The starting design was a 116-residue nanobody (VHH) directed against a TonB C-terminal domain-containing protein from Chromobacteriaceae. It could not be placed on the target with confidence, so its contacts were uncertain. All structures and binding effects described here were predicted by computation, and none was measured.

Target sequence: MRKTKWLAGLLAAGMAAGAVAAGCSHQEAPDYPLKALRDEVGGVVKVMFQTRADGTVAGIQSADWRQIPPQYRSGFRYEINKALREYRCTPGASLTQEFAFRMEEE

Starting nanobody sequence: QLQLVESGGGLVQAGGSMRLSCAASGTISNYLFGWHRQAPGKQRELVAKILAGLPKYDDSVKGRFTISRDNTKNTVYLQMNSLKVEDTAVYYCAARLAAFNTGPYWGQGTQVTVSS

Co-folded model of the target and the binder:
Amino acid sequence: MRKTKWLAGLLAAGMAAGAVAAGCSHQEAPDYPLKALRDEVGGVVKVMFQTRADGTVAGIQSADWRQIPPQYRSGFRYEINKALREYRCTPGASLTQEFAFRMEEE
Amino acid sequence: QLQLVESGGGLVQAGGSMRLSCAASGTISNYLFGWHRQAPGKQRELVAKILAGLPKYDDSVKGRFTISRDNTKNTVYLQMNSLKVEDTAVYYCAARLAAFNTGPYWGQGTQVTVSS
């Protein structure tokens, strides 16, 4: 299993990735949608969002979906929106966050 | 940053049972957890992992070990039954956020020694 650690060289992810949208002082990871998890569906979605004057997120402006089939996207969008409600970021900014939904540790 | 502390290791006779605990410093509901082990002179290997209540196991422990989590206690467990001498290792708890490429965060490890 050493090989899988190599492939999971997600070093950019560490504590720096906890503030992946560089303008955020607080971030929350979305839950894995249960239907997607049960069906072993994963992938990457990059969302763009704007922040309000108080630093909260105003909603998802756009999303770039990779490997996630359309029928699962609403579940992922719901969990992402729920997580974004907890974000605290630079006021009045346009920010990007990549979410990598994987079931494998590596 | 999530902090992890393992406990429950020690000495046990072959055929015995032991439960390891991994206490987390915060809410764990959206984390992927793994138990890893490293035997003397060997590379660290994944033993079991769990995400949102869905466990997976290495073939060497399947049927003998059970990973579980209690989100209300922010704790992940590894129940080890039918222990063998080859299960002797330092056991590490590791966690990462399921939707981020962050971590993993590691505990300090707890020694498990299985005597014949």

Residues are numbered sequentially along each chain, not by an antibody scheme. Each mutation was made in the best design so far, called the reference, and compared with it.

## Trial 1: Phe100Pro

The Phe100Pro variant was expected to bind the target more weakly than the reference. Neither design had a reliable pose, so no particular contact could account for the loss. Proline removes an aromatic ring and restricts the backbone, and either change may have been unfavorable at this CDR3 position. Phe100 was retained.

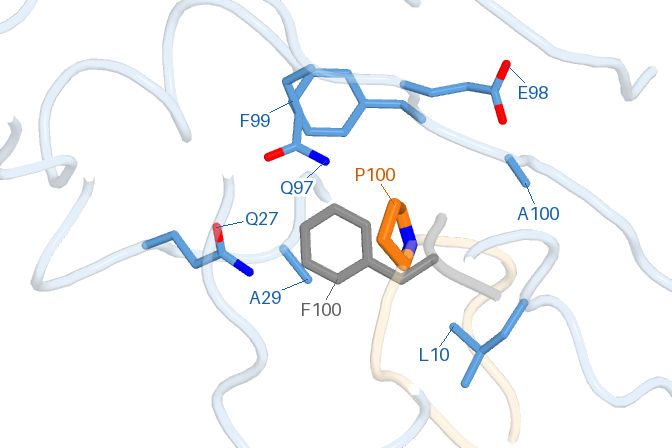
Phe100Pro, with the old side chain in gray, the new one in orange, and target residues including Gln27, Ala29 and Phe99 in blue. The close-ups each come from a single predicted structure, whose polar contacts are dashed; the text goes by what most predictions agree on, which may be fewer bonds.

## Trial 2: Ala52Ile

With Ala52Ile in CDR2, the nanobody was predicted to grip the target less well. Its placement remained uncertain, leaving no contacts to interpret. The larger, β-branched side chain may have been harder for the loop to accommodate, and the mutation was set aside.

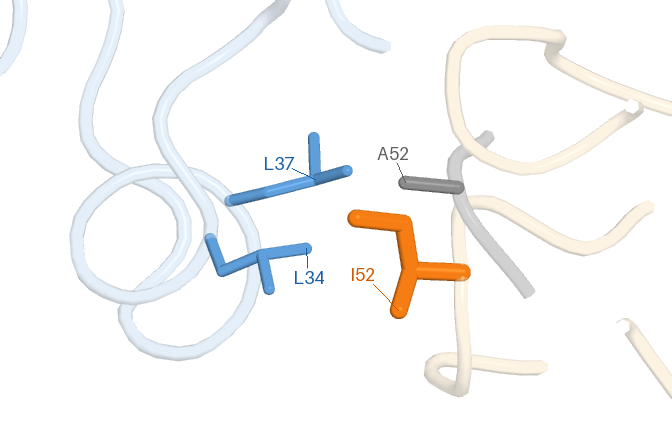
Ala52Ile, shown with target Leu34 and Leu37.

## Trial 3: Asn101Ile

The Asn101Ile variant was compared with the reference, and its predicted binding was judged worse. The mutation exchanged a polar amide in CDR3 for a hydrophobic side chain unable to form hydrogen bonds. With no dependable pose for either design, the cause remained unresolved. Asn101 was kept.

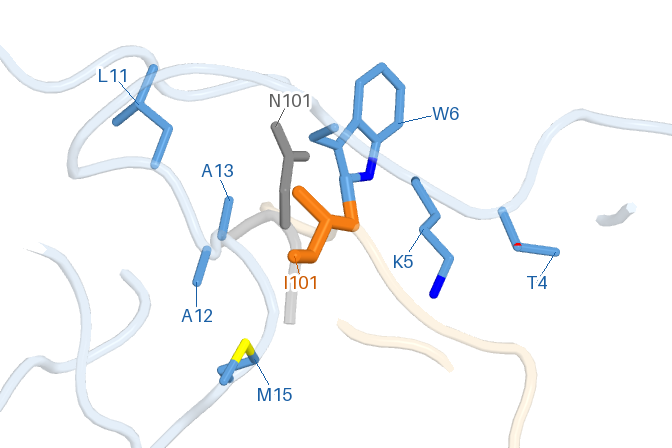
Asn101Ile, with target residues including Trp6, Leu11 and Met15.

## Trial 4: Leu97Pro

The Leu97Pro variant was expected to bind far more tightly, and it became the reference. The nanobody now adopted a defined pose, although Pro97 in CDR3 only grazed target Ala29. So little contact was unlikely to explain the gain. More plausibly, the proline ring held CDR3 in a shape that presented neighboring residues to the target.

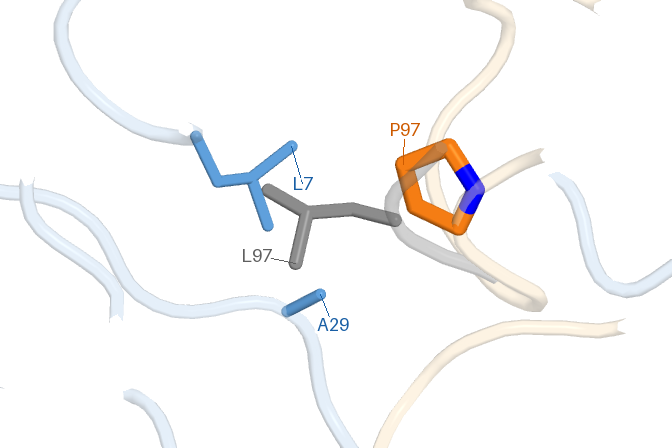
Leu97Pro, shown with target Leu7 and Ala29.

## Trial 5: Leu51Trp

With Leu51Trp, the modelled grip on the target was far worse. In the reference, Leu51 of CDR2 rested against target Tyr32 and Leu37, whereas the variant could no longer be placed reliably. Tryptophan is also hydrophobic, but its rigid indole was probably too large for a patch that suited leucine. Leu51 stayed.

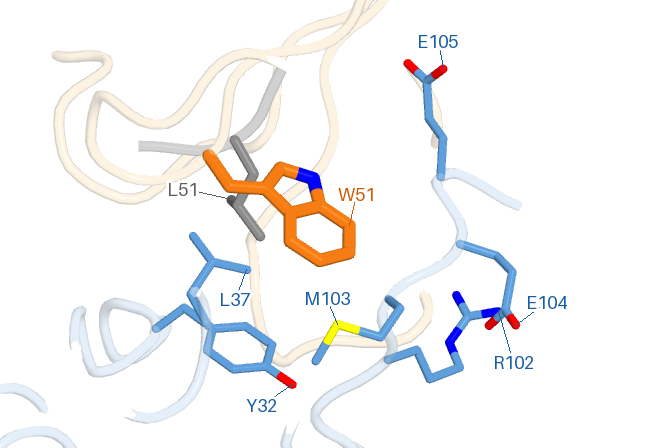
Leu51Trp, with target residues including Tyr32, Leu37 and Met103.

## Trial 6: Leu54Ala

Set against the reference, Leu54Ala was judged far worse in predicted binding. Leu54 of CDR2 had lain against target Leu37, a helix residue, and shortening it left the pose uncertain. A methyl group probably could not reach far enough to preserve this hydrophobic contact. The mutation was not carried forward.

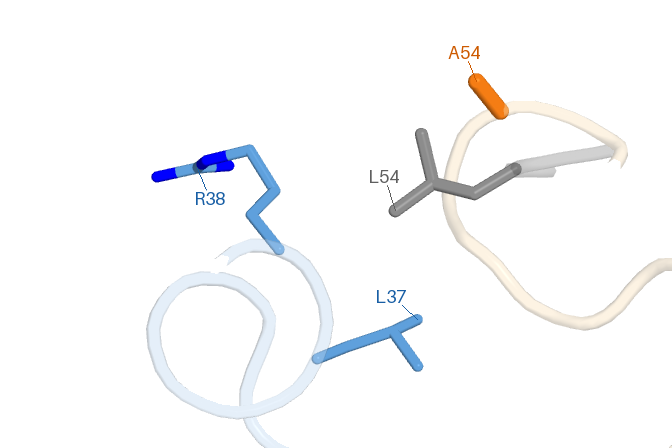
Leu54Ala laid onto the reference pose, with target Leu37 and Arg38.

## Trial 7: Leu32Asp

Far weaker binding was expected of the Leu32Asp variant. Leu32 in CDR1 had packed against target Met103, Glu104 and Glu105, and no reliable pose survived its replacement. Aspartate would both remove nonpolar surface from beside the methionine and bring a negative charge toward two glutamates. The reference was unchanged.

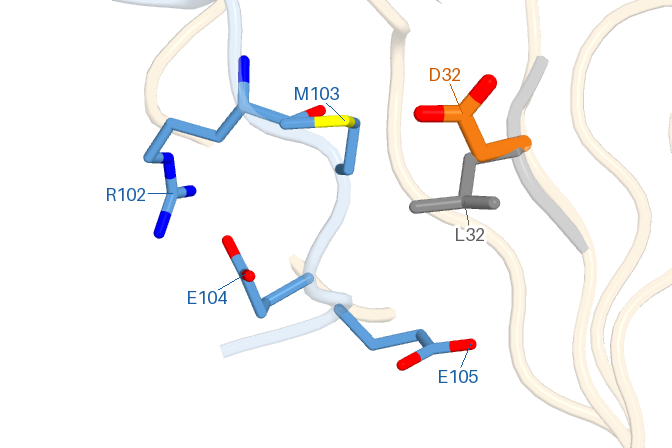
Leu32Asp laid onto the reference pose, with target Arg102, Met103, Glu104 and Glu105.

## Trial 8: Tyr31Arg

With Tyr31Arg, the nanobody was predicted to hold the target less well. Neither residue at this CDR1 position made a persistent contact with the target, so the interface did not explain the result. The aromatic ring may have supported the nanobody's own loop structure. Tyr31 was retained.

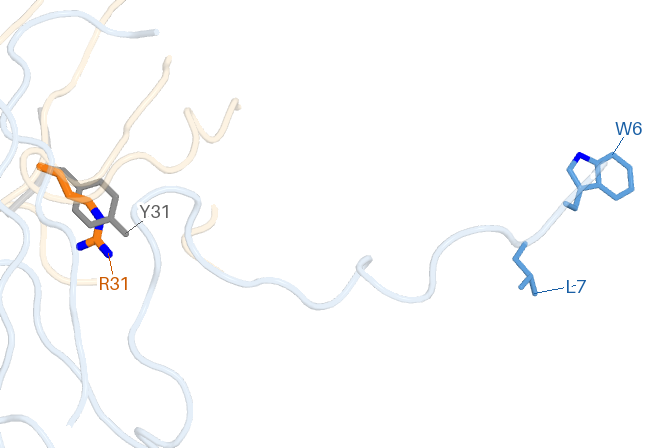
Tyr31Arg, shown with target Trp6 and Leu7.

## Trial 9: Tyr105Phe

The Tyr105Phe variant was assessed against the reference, and its computed binding was about equivalent. Neither ring engaged the target steadily from this CDR3 position, which suggested that the hydroxyl was dispensable. Elsewhere, nanobody His36 gained a contact with target Glu105, without evident benefit. The reference kept Tyr105.

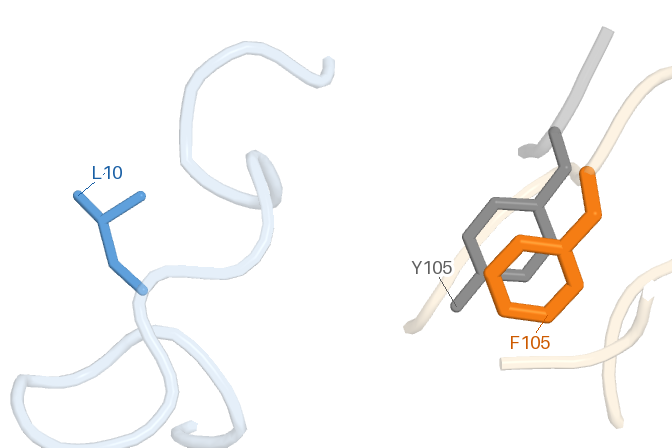
Tyr105Phe, shown with target Leu10.

## Trial 10: Thr102Glu

The Thr102Glu variant was expected to bind more tightly than the reference. Thr102 in CDR3 had touched target Met15, while Glu102 lay against target Ala19. Nanobody Lys49 also gained a salt bridge to target Glu105, and nanobody Asn101 lost a hydrogen bond to target Arg102. Because the new glutamate formed no salt bridge with the target itself, the benefit may have come from a shift in how the nanobody sat. The mutation was carried forward with Leu97Pro.

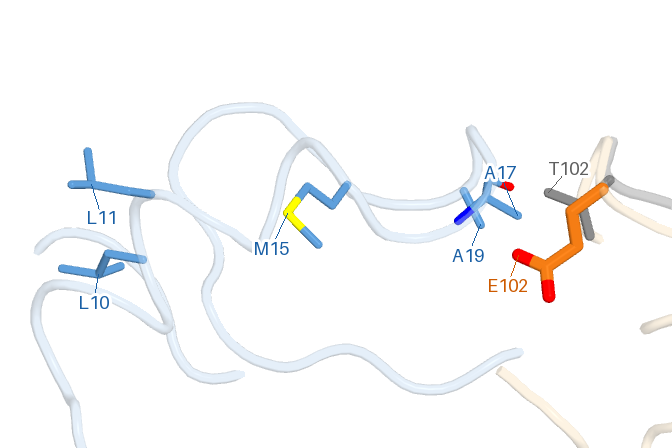
Thr102Glu, with target residues including Met15 and Ala19.

## Trial 11: Phe100Ile

With Phe100Ile, the predicted grip on the target weakened. Phe100 in CDR3 had spanned target Ala19, Gln27, Glu28, Ala29 and Phe99, but isoleucine reached only Ala29. Together with the earlier proline substitution at this position, the result suggested that the site favored a broad aromatic ring over a smaller aliphatic group. Phe100 again remained.

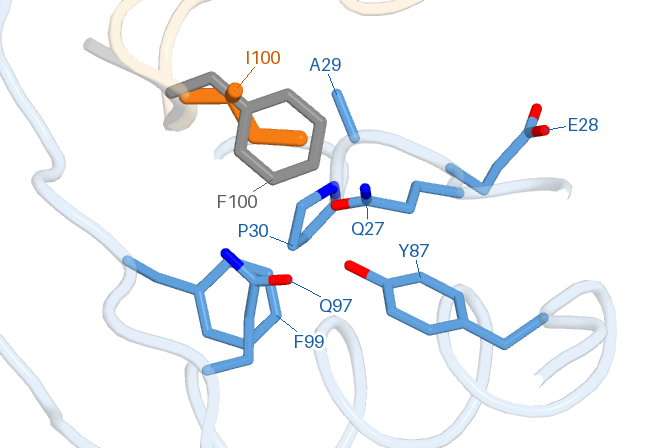
Phe100Ile, with target residues including Gln27, Glu28, Ala29 and Phe99.

## Trial 12: Arg96Glu

When Arg96Glu was compared with the reference, its predicted binding was judged far worse. Arg96 in CDR3 had hydrogen-bonded to the backbone of target Arg102 and Glu104, and had packed against Arg102 despite their like charges. The variant had no dependable pose. Although glutamate might have relieved that repulsion, it could not donate the same hydrogen bonds and was probably repelled by the acidic run from target Glu104 to Glu106. Arg96 was kept.

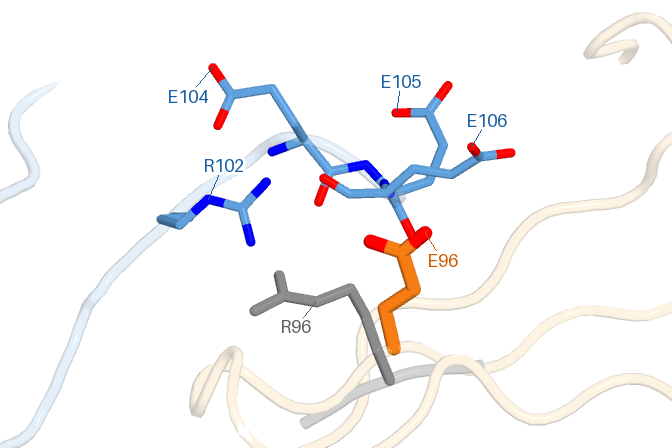
Arg96Glu laid onto the reference pose, with target Arg102, Glu104, Glu105 and Glu106.

## Trial 13: Leu51Trp

Leu51Trp, now made in the reference containing Glu102, was again expected to bind far more weakly. This time a pose was defined. Trp51 kept the contacts with target Tyr32 and Leu37 and extended to Met103, Glu104 and Glu105, while nanobody Ala99 gained a contact with target Phe99. However, nanobody Leu32 lost its packing against target Glu104 and Glu105, and nanobody Asn30 lost its packing against target Asp31. The bulky indole appeared to win its contacts at the expense of CDR1, and it was not adopted.

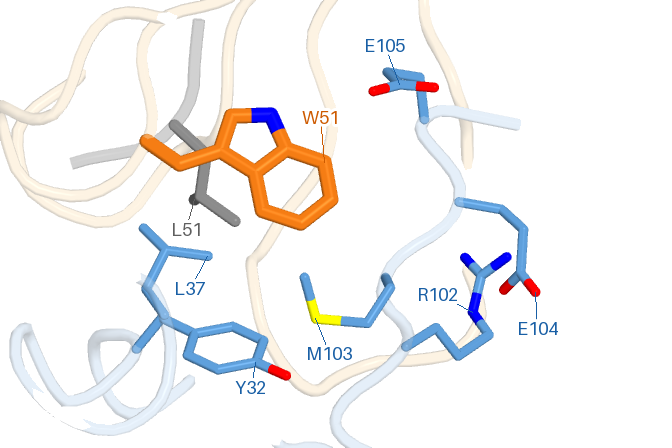
Leu51Trp, with target residues including Tyr32, Leu37, Met103, Glu104 and Glu105.

## Trial 14: Asn30Gly

With Asn30Gly, the nanobody was predicted to grip the target far better. Asn30 in CDR1 had hydrogen-bonded to the backbone of target Ala29 and packed against Ala29 and Asp31, whereas glycine only brushed target Ala29, Pro30 and Asp31. Elsewhere, nanobody Leu51, Ala98 and Ala99 gained contacts with target Met103, Tyr32 and Phe99, respectively. Nanobody Leu32 lost its contact with target Glu104, and Arg96 its hydrogen bond to the backbone of target Arg102.

Removing the side chain, or freeing the backbone, may have let CDR2 and CDR3 settle more closely onto hydrophobic surface. This variant became the reference.

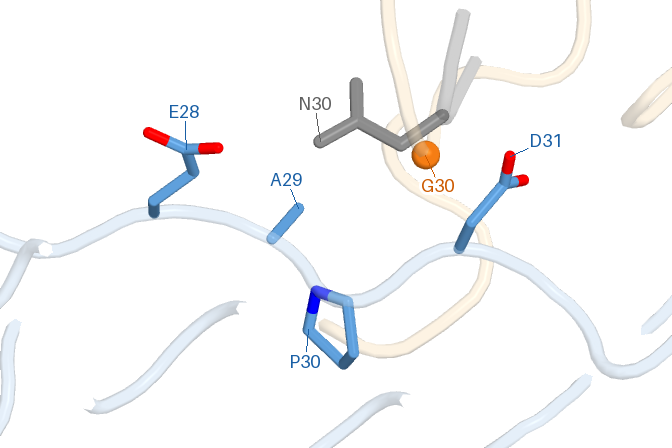
Asn30Gly, shown with target Glu28, Ala29, Pro30 and Asp31.

## Trial 15: Ala98Ile

The Ala98Ile variant was weighed against the reference, and its computed binding was far worse. Ala98 in CDR3 had touched target Tyr32 and shared a backbone-to-backbone hydrogen bond with target Arg102. Isoleucine contacted target Asp31 and Tyr32 but lost that bond. The salt bridges from nanobody Lys49 and Lys56 to target Glu105 and Glu40 also disappeared, as did the packing of nanobody Leu32 against target Met103.

Target Asp31 gained a hydrogen bond from nanobody Ser29 and a salt bridge from Arg69, and nanobody Ala52 met target Tyr32, but these evidently did not compensate. The added bulk probably tilted the nanobody out of position. Ala98 was retained.

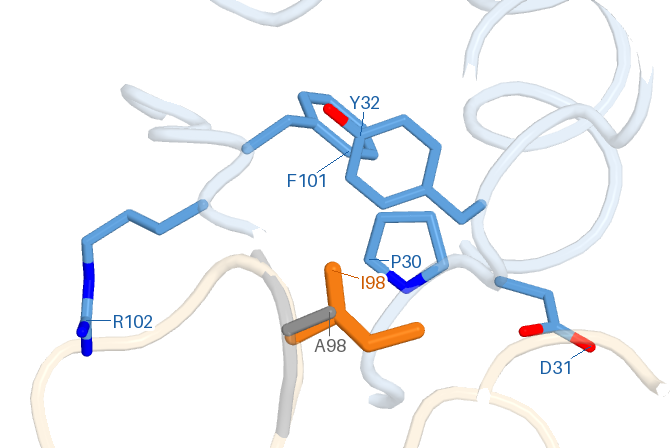
Ala98Ile, with target residues including Asp31, Tyr32 and Arg102.

## Trial 16: Leu32Pro

The Leu32Pro variant was expected to bind far more weakly than the reference. Leu32 had rested against target Met103 and Glu105, and the variant could not be positioned with confidence. Since uncharged proline fared badly, as aspartate had, loss of the leucine's packing was a plausible common cause, although proline may also have distorted CDR1. The mutation was set aside.

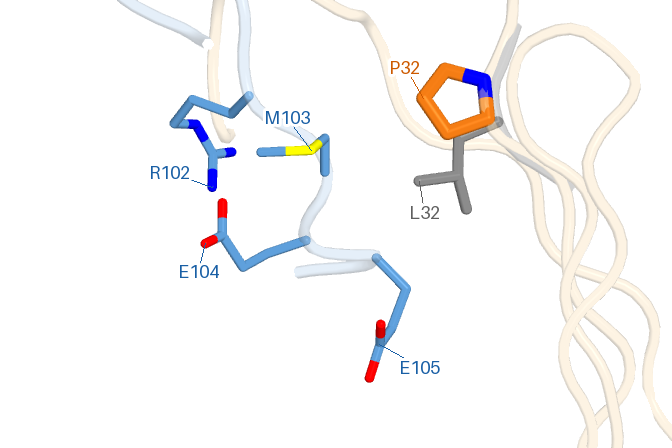
Leu32Pro laid onto the reference pose, with target Arg102, Met103, Glu104 and Glu105.

## Final design and interface preferences

The best design of the series was Leu97Pro + Thr102Glu + Asn30Gly. It was predicted to bind far better than the starting design, and its interface was modelled with confidence.

Final nanobody sequence: QLQLVESGGGLVQAGGSMRLSCAASGTISGYLFGWHRQAPGKQRELVAKILAGLPKYDDSVKGRFTISRDNTKNTVYLQMNSLKVEDTAVYYCAARPAAFNEGPYWGQGTQVTVSS

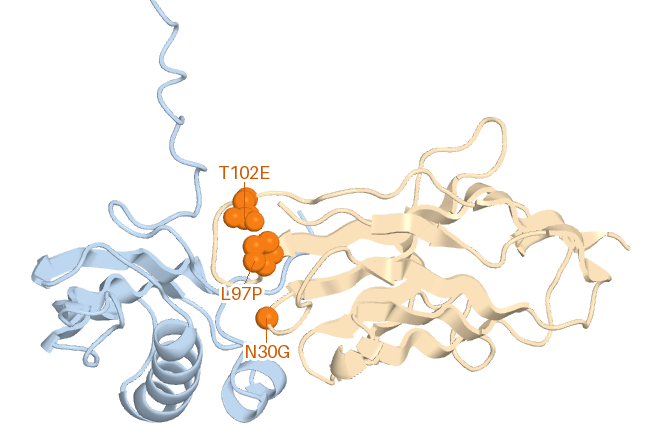
The whole final complex, with the target in pale blue, the nanobody in pale orange, and the side chains that differ from the start as orange spheres.

The predictions favored a CDR3 that lay along the target's backbone, with nanobody Ala98 and Ala99 forming main-chain hydrogen bonds to target Arg102 and Ala100, respectively. A small residue suited position 98, and an aromatic ring at position 100 covered target Phe99 and the loop from Gln27 to Ala29. Leucine was preferred at nanobody positions 32, 51 and 54, which together covered target Tyr32, Leu37 and Met103.

Basic side chains met the target's acidic residues. Nanobody Arg96 lay along target Glu104 to Glu106, while Lys49 and Lys56, neither of which was mutated, paired with target Glu105 and Glu40. The largest predicted gains came from Pro97 and Gly30, which scarcely contacted the target and probably acted through loop shape and fit. Glutamate was also preferred to threonine at nanobody position 102.

The predictions disfavored added bulk at nanobody positions 51, 52 and 98, smaller side chains at 32, 54 and 100, and negative charge at 32 or 96. Arginine at 31 and isoleucine at 101 were also unfavorable, for unclear reasons. Overall, they favored side chains that let the hydrophobic contacts, backbone hydrogen bonds and salt bridges form together, even when those side chains made little contact of their own.